# Antibody Fv variants against a Hoeflea toxin

The target was the cytotoxic translational repressor of a toxin-antitoxin stability system from Hoeflea.

Target sequence: MTWAVSFTKSARKQFSKLNPTDRSRVLKFLHERVVPHPDPRLLAKRLQGKTEELWRFRVGDLRIIVQISEGLMTIVVIEIGHRREIYR

Starting Fv, with heavy and light chains each numbered sequentially: VH: EVQLVQSGAEVKKPGASVKVSCKASGYTITVDATHWVRQAPGQGLEWIGGILLALGQAFYRRKFQGRVTMTADTSTSTVYMELSSLRSEDTAVYYCAREYYYDDKYTDYWGQGTLVTVSS VL: DVQVTQSPSSLSASVGDRVTITCRSSQSLLDSSGKSYLSWYLHKPGKAPQLLIYEASTRASGVPDRFSGSGSGTDFTLTISSLQPEDFATYYCQQNYIIMLTFGQGTKVEIK

Predicted structure:
């Protein structure tokens, strides 16, 4: 059971600004934890508010905001950043 | 400078398969995709599919679903496209292209193209 | 699938002319950041396509400033302000908003 992962253009730009260590940490987490997981929602926290169904993964001090489509088994990364930057 | 070098031209008979390689010099960890695009004689550019090298995840245009497989070898920074059940209309120049966000800038790099000829 | 449609399919112009090519997308290419993910490419026979414009209006590195892109959402324009002899080529718009890419049919620009 494997999930497809894609990135919005905005998320790709944010990824490109991470240092190499953080890039590797994000990719390792997605590849080893998220992609093979039976239900990746169990690794995430659902975000509250008016936003559609968004989920947050935590990788150290990094936050990864995603949309999860169970029917398509697809995760779209919307935002990546450090905790301080995302909560502003 | 990043350079994409593709494997050489191929001549195939209908029903065969072809596997084209695309090797990148200067590999960089990225979430950007490597795409395959073809141009048949007298036709425009046609996207076939792409692969996210870092995650080994491939995406195909519906038209090619079931006939194309894209794979990657991270140790050699090489991606492959295999197209099966070849038909004469698959005769084209096949390009690999790599998207590249570096900091806030975007560019892409294209291979030199690989002519695949399918003749009966 | 997202479709992008170019107009015209071909045109003839003289050196120094202003050339305008349009591209229309079947779906909006605008994301929440205010960017529209449409690119313009130049393609000459025997050569790989060359990126001219990305994100609707941002000129790629090394591209002369006579090339400009405009538009947002579904309607986009490539303008060549003063056509040069090296500019005769086929031009393509390409949507790259999501993981699936789509090229327009192409516009062949011929020098009179």
């Amino acid at each position: 059971m494997t999930w497809a992962v894609s990135f919005t253009k905005s998320a790709r730009k944010q990824f490109s600004k991470l240092n190499p260590t953080d890039r590797s940490r994000v990719l390792k987490f997605l590849h080893e934890r998220v992609v093979p997981h039976p239900d990746p929602r169990l690794l995430a926290k659902r975000l509250q508010g008016k936003t559609e169904e968004l989920w947050r993964f935590r990788v150290g001090d990094l936050r990864i905001i995603v949309q999860i489509s169970e029917g398509l088994m697809t995760i779209v990364v919307i935002e990546i950043g450090h905790r301080r930057e995302i909560y502003r | 400078e990043v350079q994409l070098v593709q494997s050489g031209a191929e001549v195939k008979k209908p029903g065969a398969s072809v596997k084209v390689s695309c090797k990148a010099s200067g590999y960089t960890i990225t979430v950007d995709a490597t795409h395959w695009v073809r141009q048949a004689p007298g036709q425009g550019l046609e996207w076939i599919g792409g692969i996210l090298l870092a995650l080994g995840q491939a995406f195909y245009r519906r038209k090619f679903q079931g006939r194309v497989t894209m794979t990657a070898d991270t140790s050699t920074s090489t991606v492959y496209m295999e197209l099966s059940s070849l038909r004469s209309e698959d005769t084209a120049v096949y390009y690999c292209a790599r998207e590249y966000y570096y900091d806030d800038k975007y560019t892409d790099y294209w291979g030199q193209g690989t002519l695949v000829t399918v003749s009966s | 699938d997202v479709q992008v449609t170019q107009s015209p399919s071909s045109l003839s112009a003289s050196v120094g002319d202003r050339v305008t090519i349009t591209c229309r997308s079947s779906q909006s290419l605008l994301d929440s950041s205010g960017k529209s993910y449409l690119s313009w490419y130049l393609h000459k026979p025997g050569k790989a396509p060359q990126l001219l414009i990305y994100e609707a209006s941002t000129r790629a590195s090394g591209v002369p400033d006579r090339f400009s892109g405009s538009g947002s959402g579904t309607d986009f324009t490539l303008t060549i302000s003063s056509l040069q002899p090296e500019d005769f080529a086929t031009y393509y718009c390409q949507q790259n908003y999501i993981i699936m890419l789509t090229f327009g049919q192409g516009t062949k620009v011929e020098i009179k």

All structures and binding outcomes were predicted by computer, not measured.

## 1. Heavy p.Leu52Ile and p.Tyr101Glu

Heavy p.Leu52Ile with p.Tyr101Glu had the advantage over the starting design in predicted binding. In CDR-H3, Tyr101 had rested against target Lys9, Arg12 and Lys13, whereas Glu101 formed a salt bridge with Lys13. The pose shifted, and CDR-H2 position 52 moved from target Phe7 to Arg12. An acid plausibly suited this basic patch, although neither replacement was tested alone. Both entered the working design.

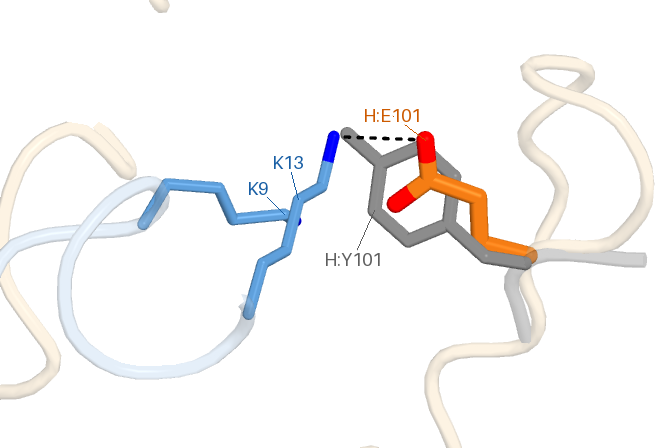
Heavy p.Tyr101Glu, with the old binder overlaid on the new pose, showing the old side chain in gray, the new in orange, and target Lys9 and Lys13 in blue. These views use one predicted model apiece and draw its polar contacts as dashes; the description keeps to bonds found in a majority of the models.

## 2. Light p.Asp31Leu and p.Asn96Asp

Light p.Asp31Leu with p.Asn96Asp caused a large predicted impairment. Asp31 in CDR-L1 had hydrogen-bonded to target Ser10, and Asn96 in CDR-L3 had grazed target Lys9. The mutant could not be placed reliably. A leucine side chain cannot make that hydrogen bond, but this pair alone did not establish the cause.

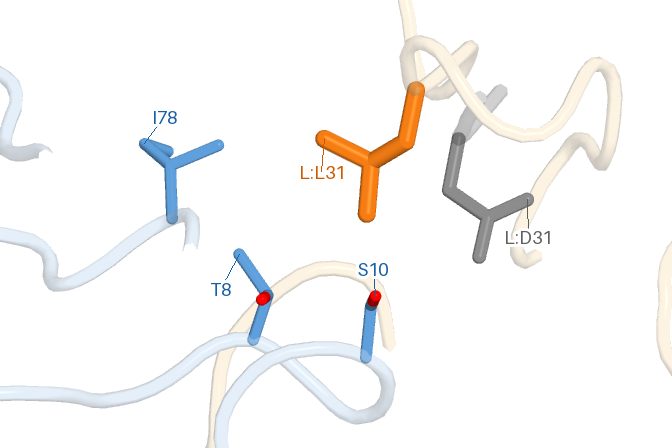
Light p.Asp31Leu with target Thr8, Ser10 and Ile78.

## 3. Heavy p.Gln57Asp

Versus the working design, heavy p.Gln57Asp was predicted to bind about equally well. This CDR-H2 position exchanged a glancing contact with target Phe7 for a hydrogen bond to His31, while heavy Val31 left target Ser16. These changes may have cancelled, and Gln57 stayed.

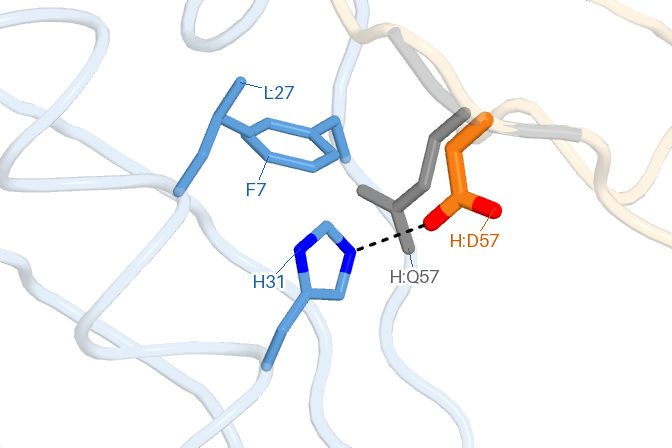
Heavy p.Gln57Asp with target Phe7, Leu27 and His31.

## 4. Heavy p.Val31Ile

Benchmarked against the working design, heavy p.Val31Ile ranked about equally for predicted binding. Both side chains lay against target Ser16 from CDR-H1, so the extra carbon apparently added little. Valine was retained.

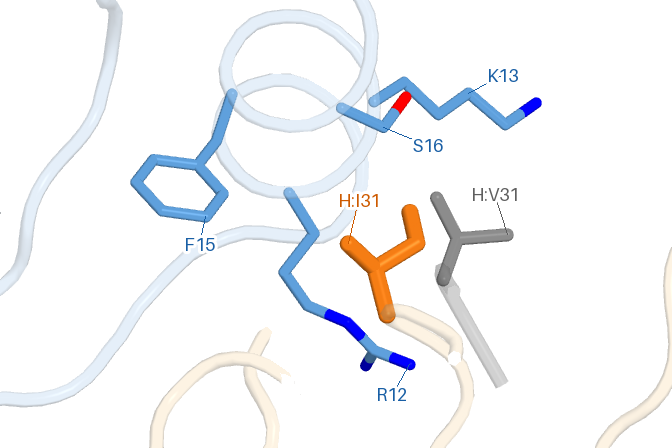
Heavy p.Val31Ile with target Arg12, Lys13, Phe15 and Ser16.

## 5. Heavy p.Glu101Pro

In the computational screen, heavy p.Glu101Pro was predicted to weaken binding greatly. No dependable pose emerged. Proline removed the charge that had paired with target Lys13, and its constrained backbone may also have distorted CDR-H3.

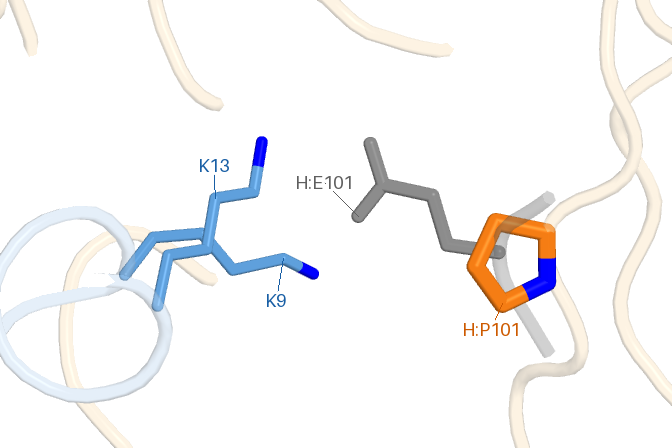
Heavy p.Glu101Pro overlaid on the earlier pose, with target Lys9 and Lys13.

## 6. Heavy p.Asp108Tyr

Heavy p.Asp108Tyr left the advantage in predicted binding with the working design. Neither residue at this CDR-H3 position touched the target consistently. Light Asp31 lost its hydrogen bond to target Ser10, but the contacts did not explain how.

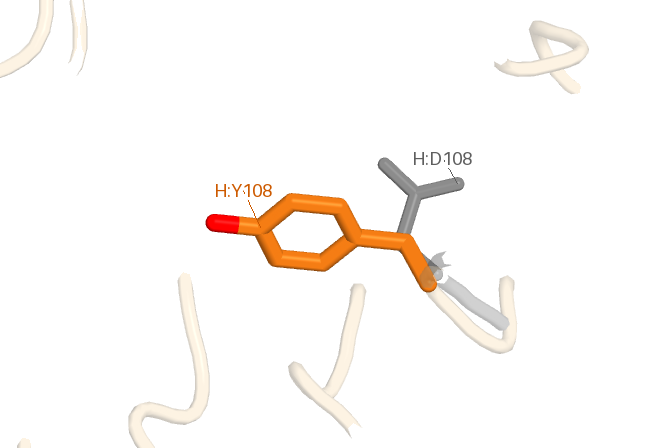
Heavy p.Asp108Tyr, with no target residue near enough to draw.

## 7. Heavy p.Phe59Tyr and light p.Ile98Val

Heavy p.Phe59Tyr with light p.Ile98Val brought a predicted impairment. Phe59 in CDR-H2 had leaned on target Phe7, whereas Tyr59 contacted target Val5 and Ser6 and hydrogen-bonded to the Val5 backbone. In CDR-L3, the shorter Val98 lost steady contact with target Thr8. The pose shifted, drawing heavy Ile52 off target Arg12 and heavy Leu55 off target Phe15. The new contacts apparently failed to repay these losses.

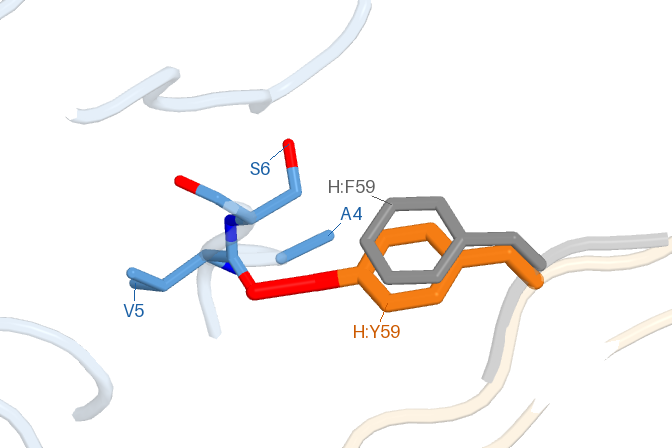
Heavy p.Phe59Tyr with target Ala4, Val5 and Ser6, the old binder overlaid on the new pose.

## 8. Light p.Asn96Asp

Versus the working design, light p.Asn96Asp was predicted to be the stronger binder. Asparagine had only brushed target Lys9, whereas aspartate, similar in size but negatively charged, formed a salt bridge with it. The replacement was carried forward. Its benefit alone implicated light p.Asp31Leu in the decline of mutant 2.

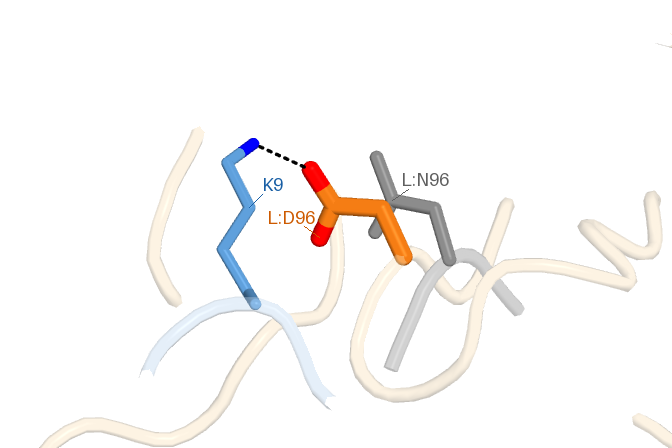
Light p.Asn96Asp with target Lys9.

## 9. Heavy p.Leu55Phe and light p.Tyr97Val

Benchmarked against the working design, heavy p.Leu55Phe with light p.Tyr97Val ranked far lower for predicted binding. Leu55 in CDR-H2 had nestled against target Phe7 and Phe15. Tyr97 in CDR-L3 had touched target Thr8 and shared a backbone hydrogen bond with Lys9. Beta-branched valine may have disturbed that pairing, but the pose was uncertain and the two effects were not separated.

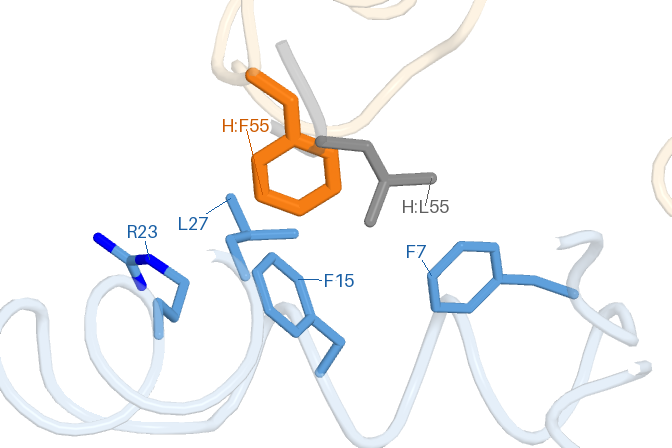
Heavy p.Leu55Phe overlaid on the earlier pose, with target Phe7, Phe15, Arg23 and Leu27.

## 10. Heavy p.Gln57Leu and light p.Tyr97Asn

Heavy p.Gln57Leu with light p.Tyr97Asn was predicted to weaken binding sharply. Gln57 had by then acquired a hydrogen bond to target His31, which leucine merely skimmed. Asn97 kept the backbone bond to target Lys9 and added hydrogen bonds, but stopped packing against Thr8. Light Ile98 and Ile99 lost packing against target Val76 and Phe7, respectively, and light Asp31 lost its bond to target Ser10. These losses plausibly outweighed the polar gains.

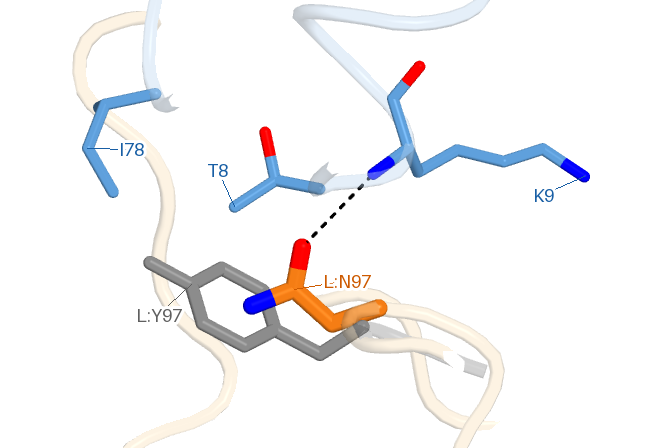
Light p.Tyr97Asn with target Thr8, Lys9 and Ile78.

## 11. Light p.Tyr97Arg

Light p.Tyr97Arg roughly tied with the working design in predicted binding. Arginine gave up target Thr8 but preserved the backbone bond to Lys9, while light Asp31 and Ser32 gained contacts with target Ser10 and Glu79, respectively. The aromatic ring thus seemed dispensable, although arginine was not adopted.

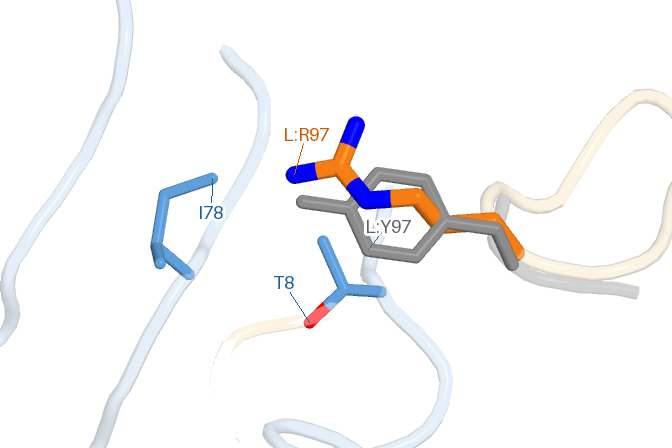
Light p.Tyr97Arg with target Thr8 and Ile78.

## 12. Heavy p.Glu99Asp and light p.Asp31Glu

Heavy p.Glu99Asp with light p.Asp31Glu produced a severe predicted impairment. Glu99 in CDR-H3 had formed a salt bridge with target Arg12, and Asp31 had bonded to target Ser10. The mutant had no convincing placement. Both replacements conserved charge, suggesting that side-chain length mattered at one or both sites.

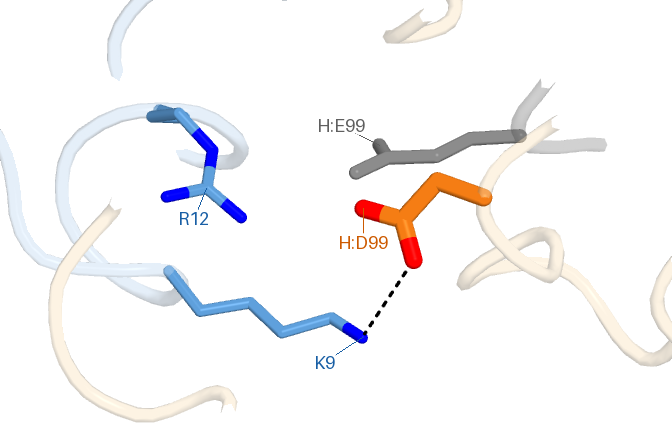
Heavy p.Glu99Asp with target Lys9 and Arg12.

## 13. Light p.Asp96Val

Versus the working design, light p.Asp96Val was predicted to be a much weaker binder. Valine could not maintain the salt bridge to target Lys9, and no reliable complex resulted. The order of aspartate, then asparagine, then valine fitted a site favoring negative charge and poorly tolerating a nonpolar group.

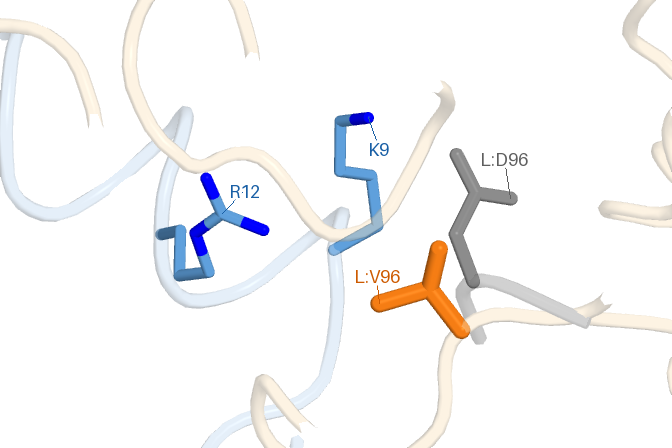
Light p.Asp96Val overlaid on the earlier pose, with target Lys9 and Arg12.

## 14. Light p.Tyr97Val and p.Ile99Asp

Benchmarked against the working design, light p.Tyr97Val with p.Ile99Asp ranked far lower for predicted binding. Ile99 in CDR-L3 had lain against target Phe7 and Arg12 and paired with the Phe7 backbone, as Tyr97 had with that of target Lys9. The new pose was unresolved. Aspartate probably suited the phenylalanine poorly, but Val97, shared with mutant 9, was also suspect.

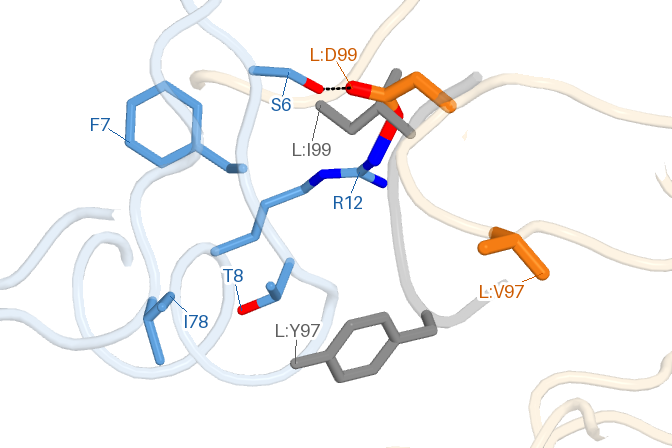
Light p.Ile99Asp and p.Tyr97Val with target Ser6, Phe7, Thr8, Arg12 and Ile78.

## 15. Heavy p.Leu55Trp and light p.Tyr97Gln

In the screen, heavy p.Leu55Trp with light p.Tyr97Gln was predicted to strengthen binding. Trp55 retained target Phe7 and Phe15, reached Arg12 and hydrogen-bonded to Ser16, consistent with its broad ring system and NH donor. Gln97 preserved the contacts with target Thr8 and Lys9 and bonded to Arg12 through its own backbone. As the pose shifted, heavy Ala54 gained a backbone bond to target Arg23, while heavy Gln57 and Glu99 released target His31 and Arg12, respectively. Both replacements were kept, their individual contributions unknown.

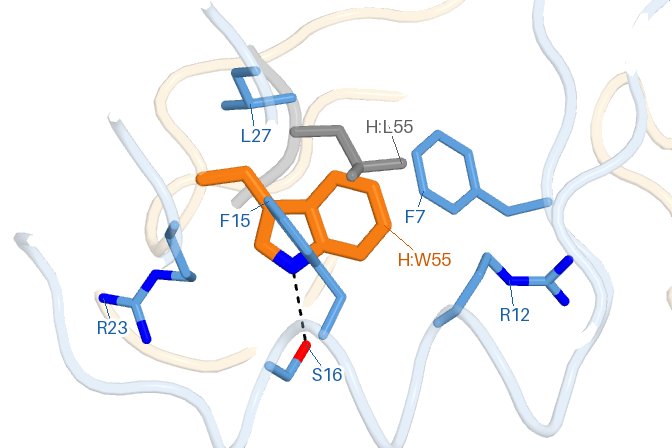
Heavy p.Leu55Trp with target Phe7, Arg12, Phe15 and Ser16.

## 16. Heavy p.Trp55Phe and p.Tyr100Asp

Heavy p.Trp55Phe with p.Tyr100Asp drew about level with the working design in predicted binding. Phe55 kept target Phe7, Arg12 and Phe15, trading the Ser16 hydrogen bond for contact with Leu27. In CDR-H3, Tyr100 had scarcely reached target Lys9, and Asp100 made no lasting contact. Phenylalanine appeared tolerable here, adding suspicion to light Val97 in mutant 9. Neither replacement was kept.

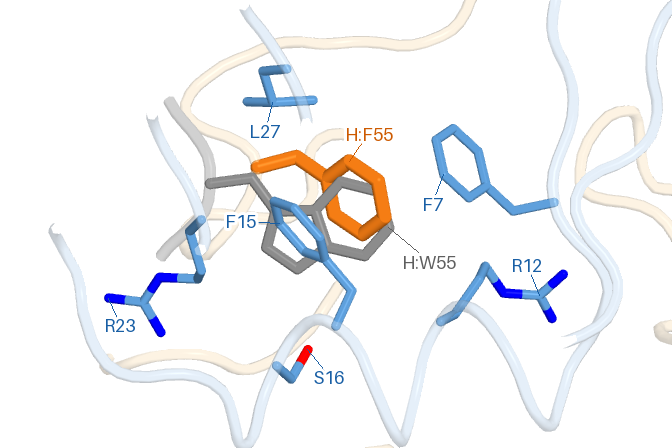
Heavy p.Trp55Phe with target Phe7, Arg12, Phe15, Ser16 and Leu27.

## What the predictions favored

Mutant 15 was the best overall, carrying heavy p.Leu52Ile, p.Leu55Trp and p.Tyr101Glu with light p.Asn96Asp and p.Tyr97Gln. It ranked far above the start for predicted binding, with moderate confidence in its interface.

Final sequence: VH: EVQLVQSGAEVKKPGASVKVSCKASGYTITVDATHWVRQAPGQGLEWIGGIILAWGQAFYRRKFQGRVTMTADTSTSTVYMELSSLRSEDTAVYYCAREYEYDDKYTDYWGQGTLVTVSS VL: DVQVTQSPSSLSASVGDRVTITCRSSQSLLDSSGKSYLSWYLHKPGKAPQLLIYEASTRASGVPDRFSGSGSGTDFTLTISSLQPEDFATYYCQQDQIIMLTFGQGTKVEIK

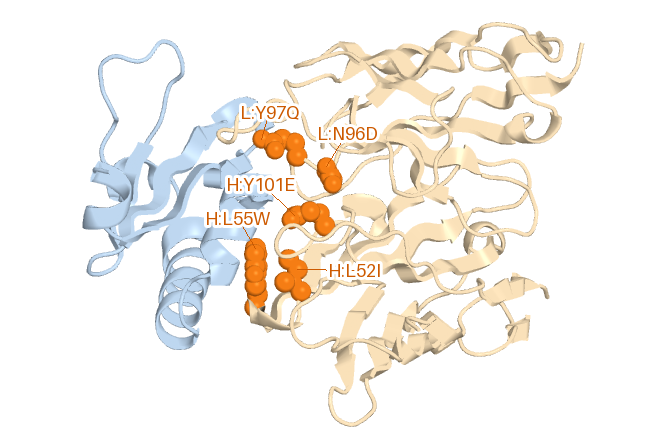
The final complex, with the target pale blue, the binder pale orange and side chains differing from the start as orange spheres.

The predictions favored acids facing the target's basic helix: light Asp96 and heavy Glu99 at Lys9, heavy Glu101 at Lys13, and light Asp31 at Ser10. Support was clearest for light Asp96. Around target Phe7, they favored hydrophobic side chains, with heavy Phe59, light Ile99 and a large aromatic at heavy 55 that also reached target Phe15. Light 97 and 99 paired with the target backbone, and position 97 accommodated tyrosine, arginine or glutamine.

The predictions disfavored nonpolar residues at light 31 and 96, proline at heavy 101 and tyrosine at heavy 108. Paired replacements also cautioned against resizing the acids at heavy 99 and light 31, short side chains at light 97, charge at light 99, and hydrogen bonds gained at the expense of established packing.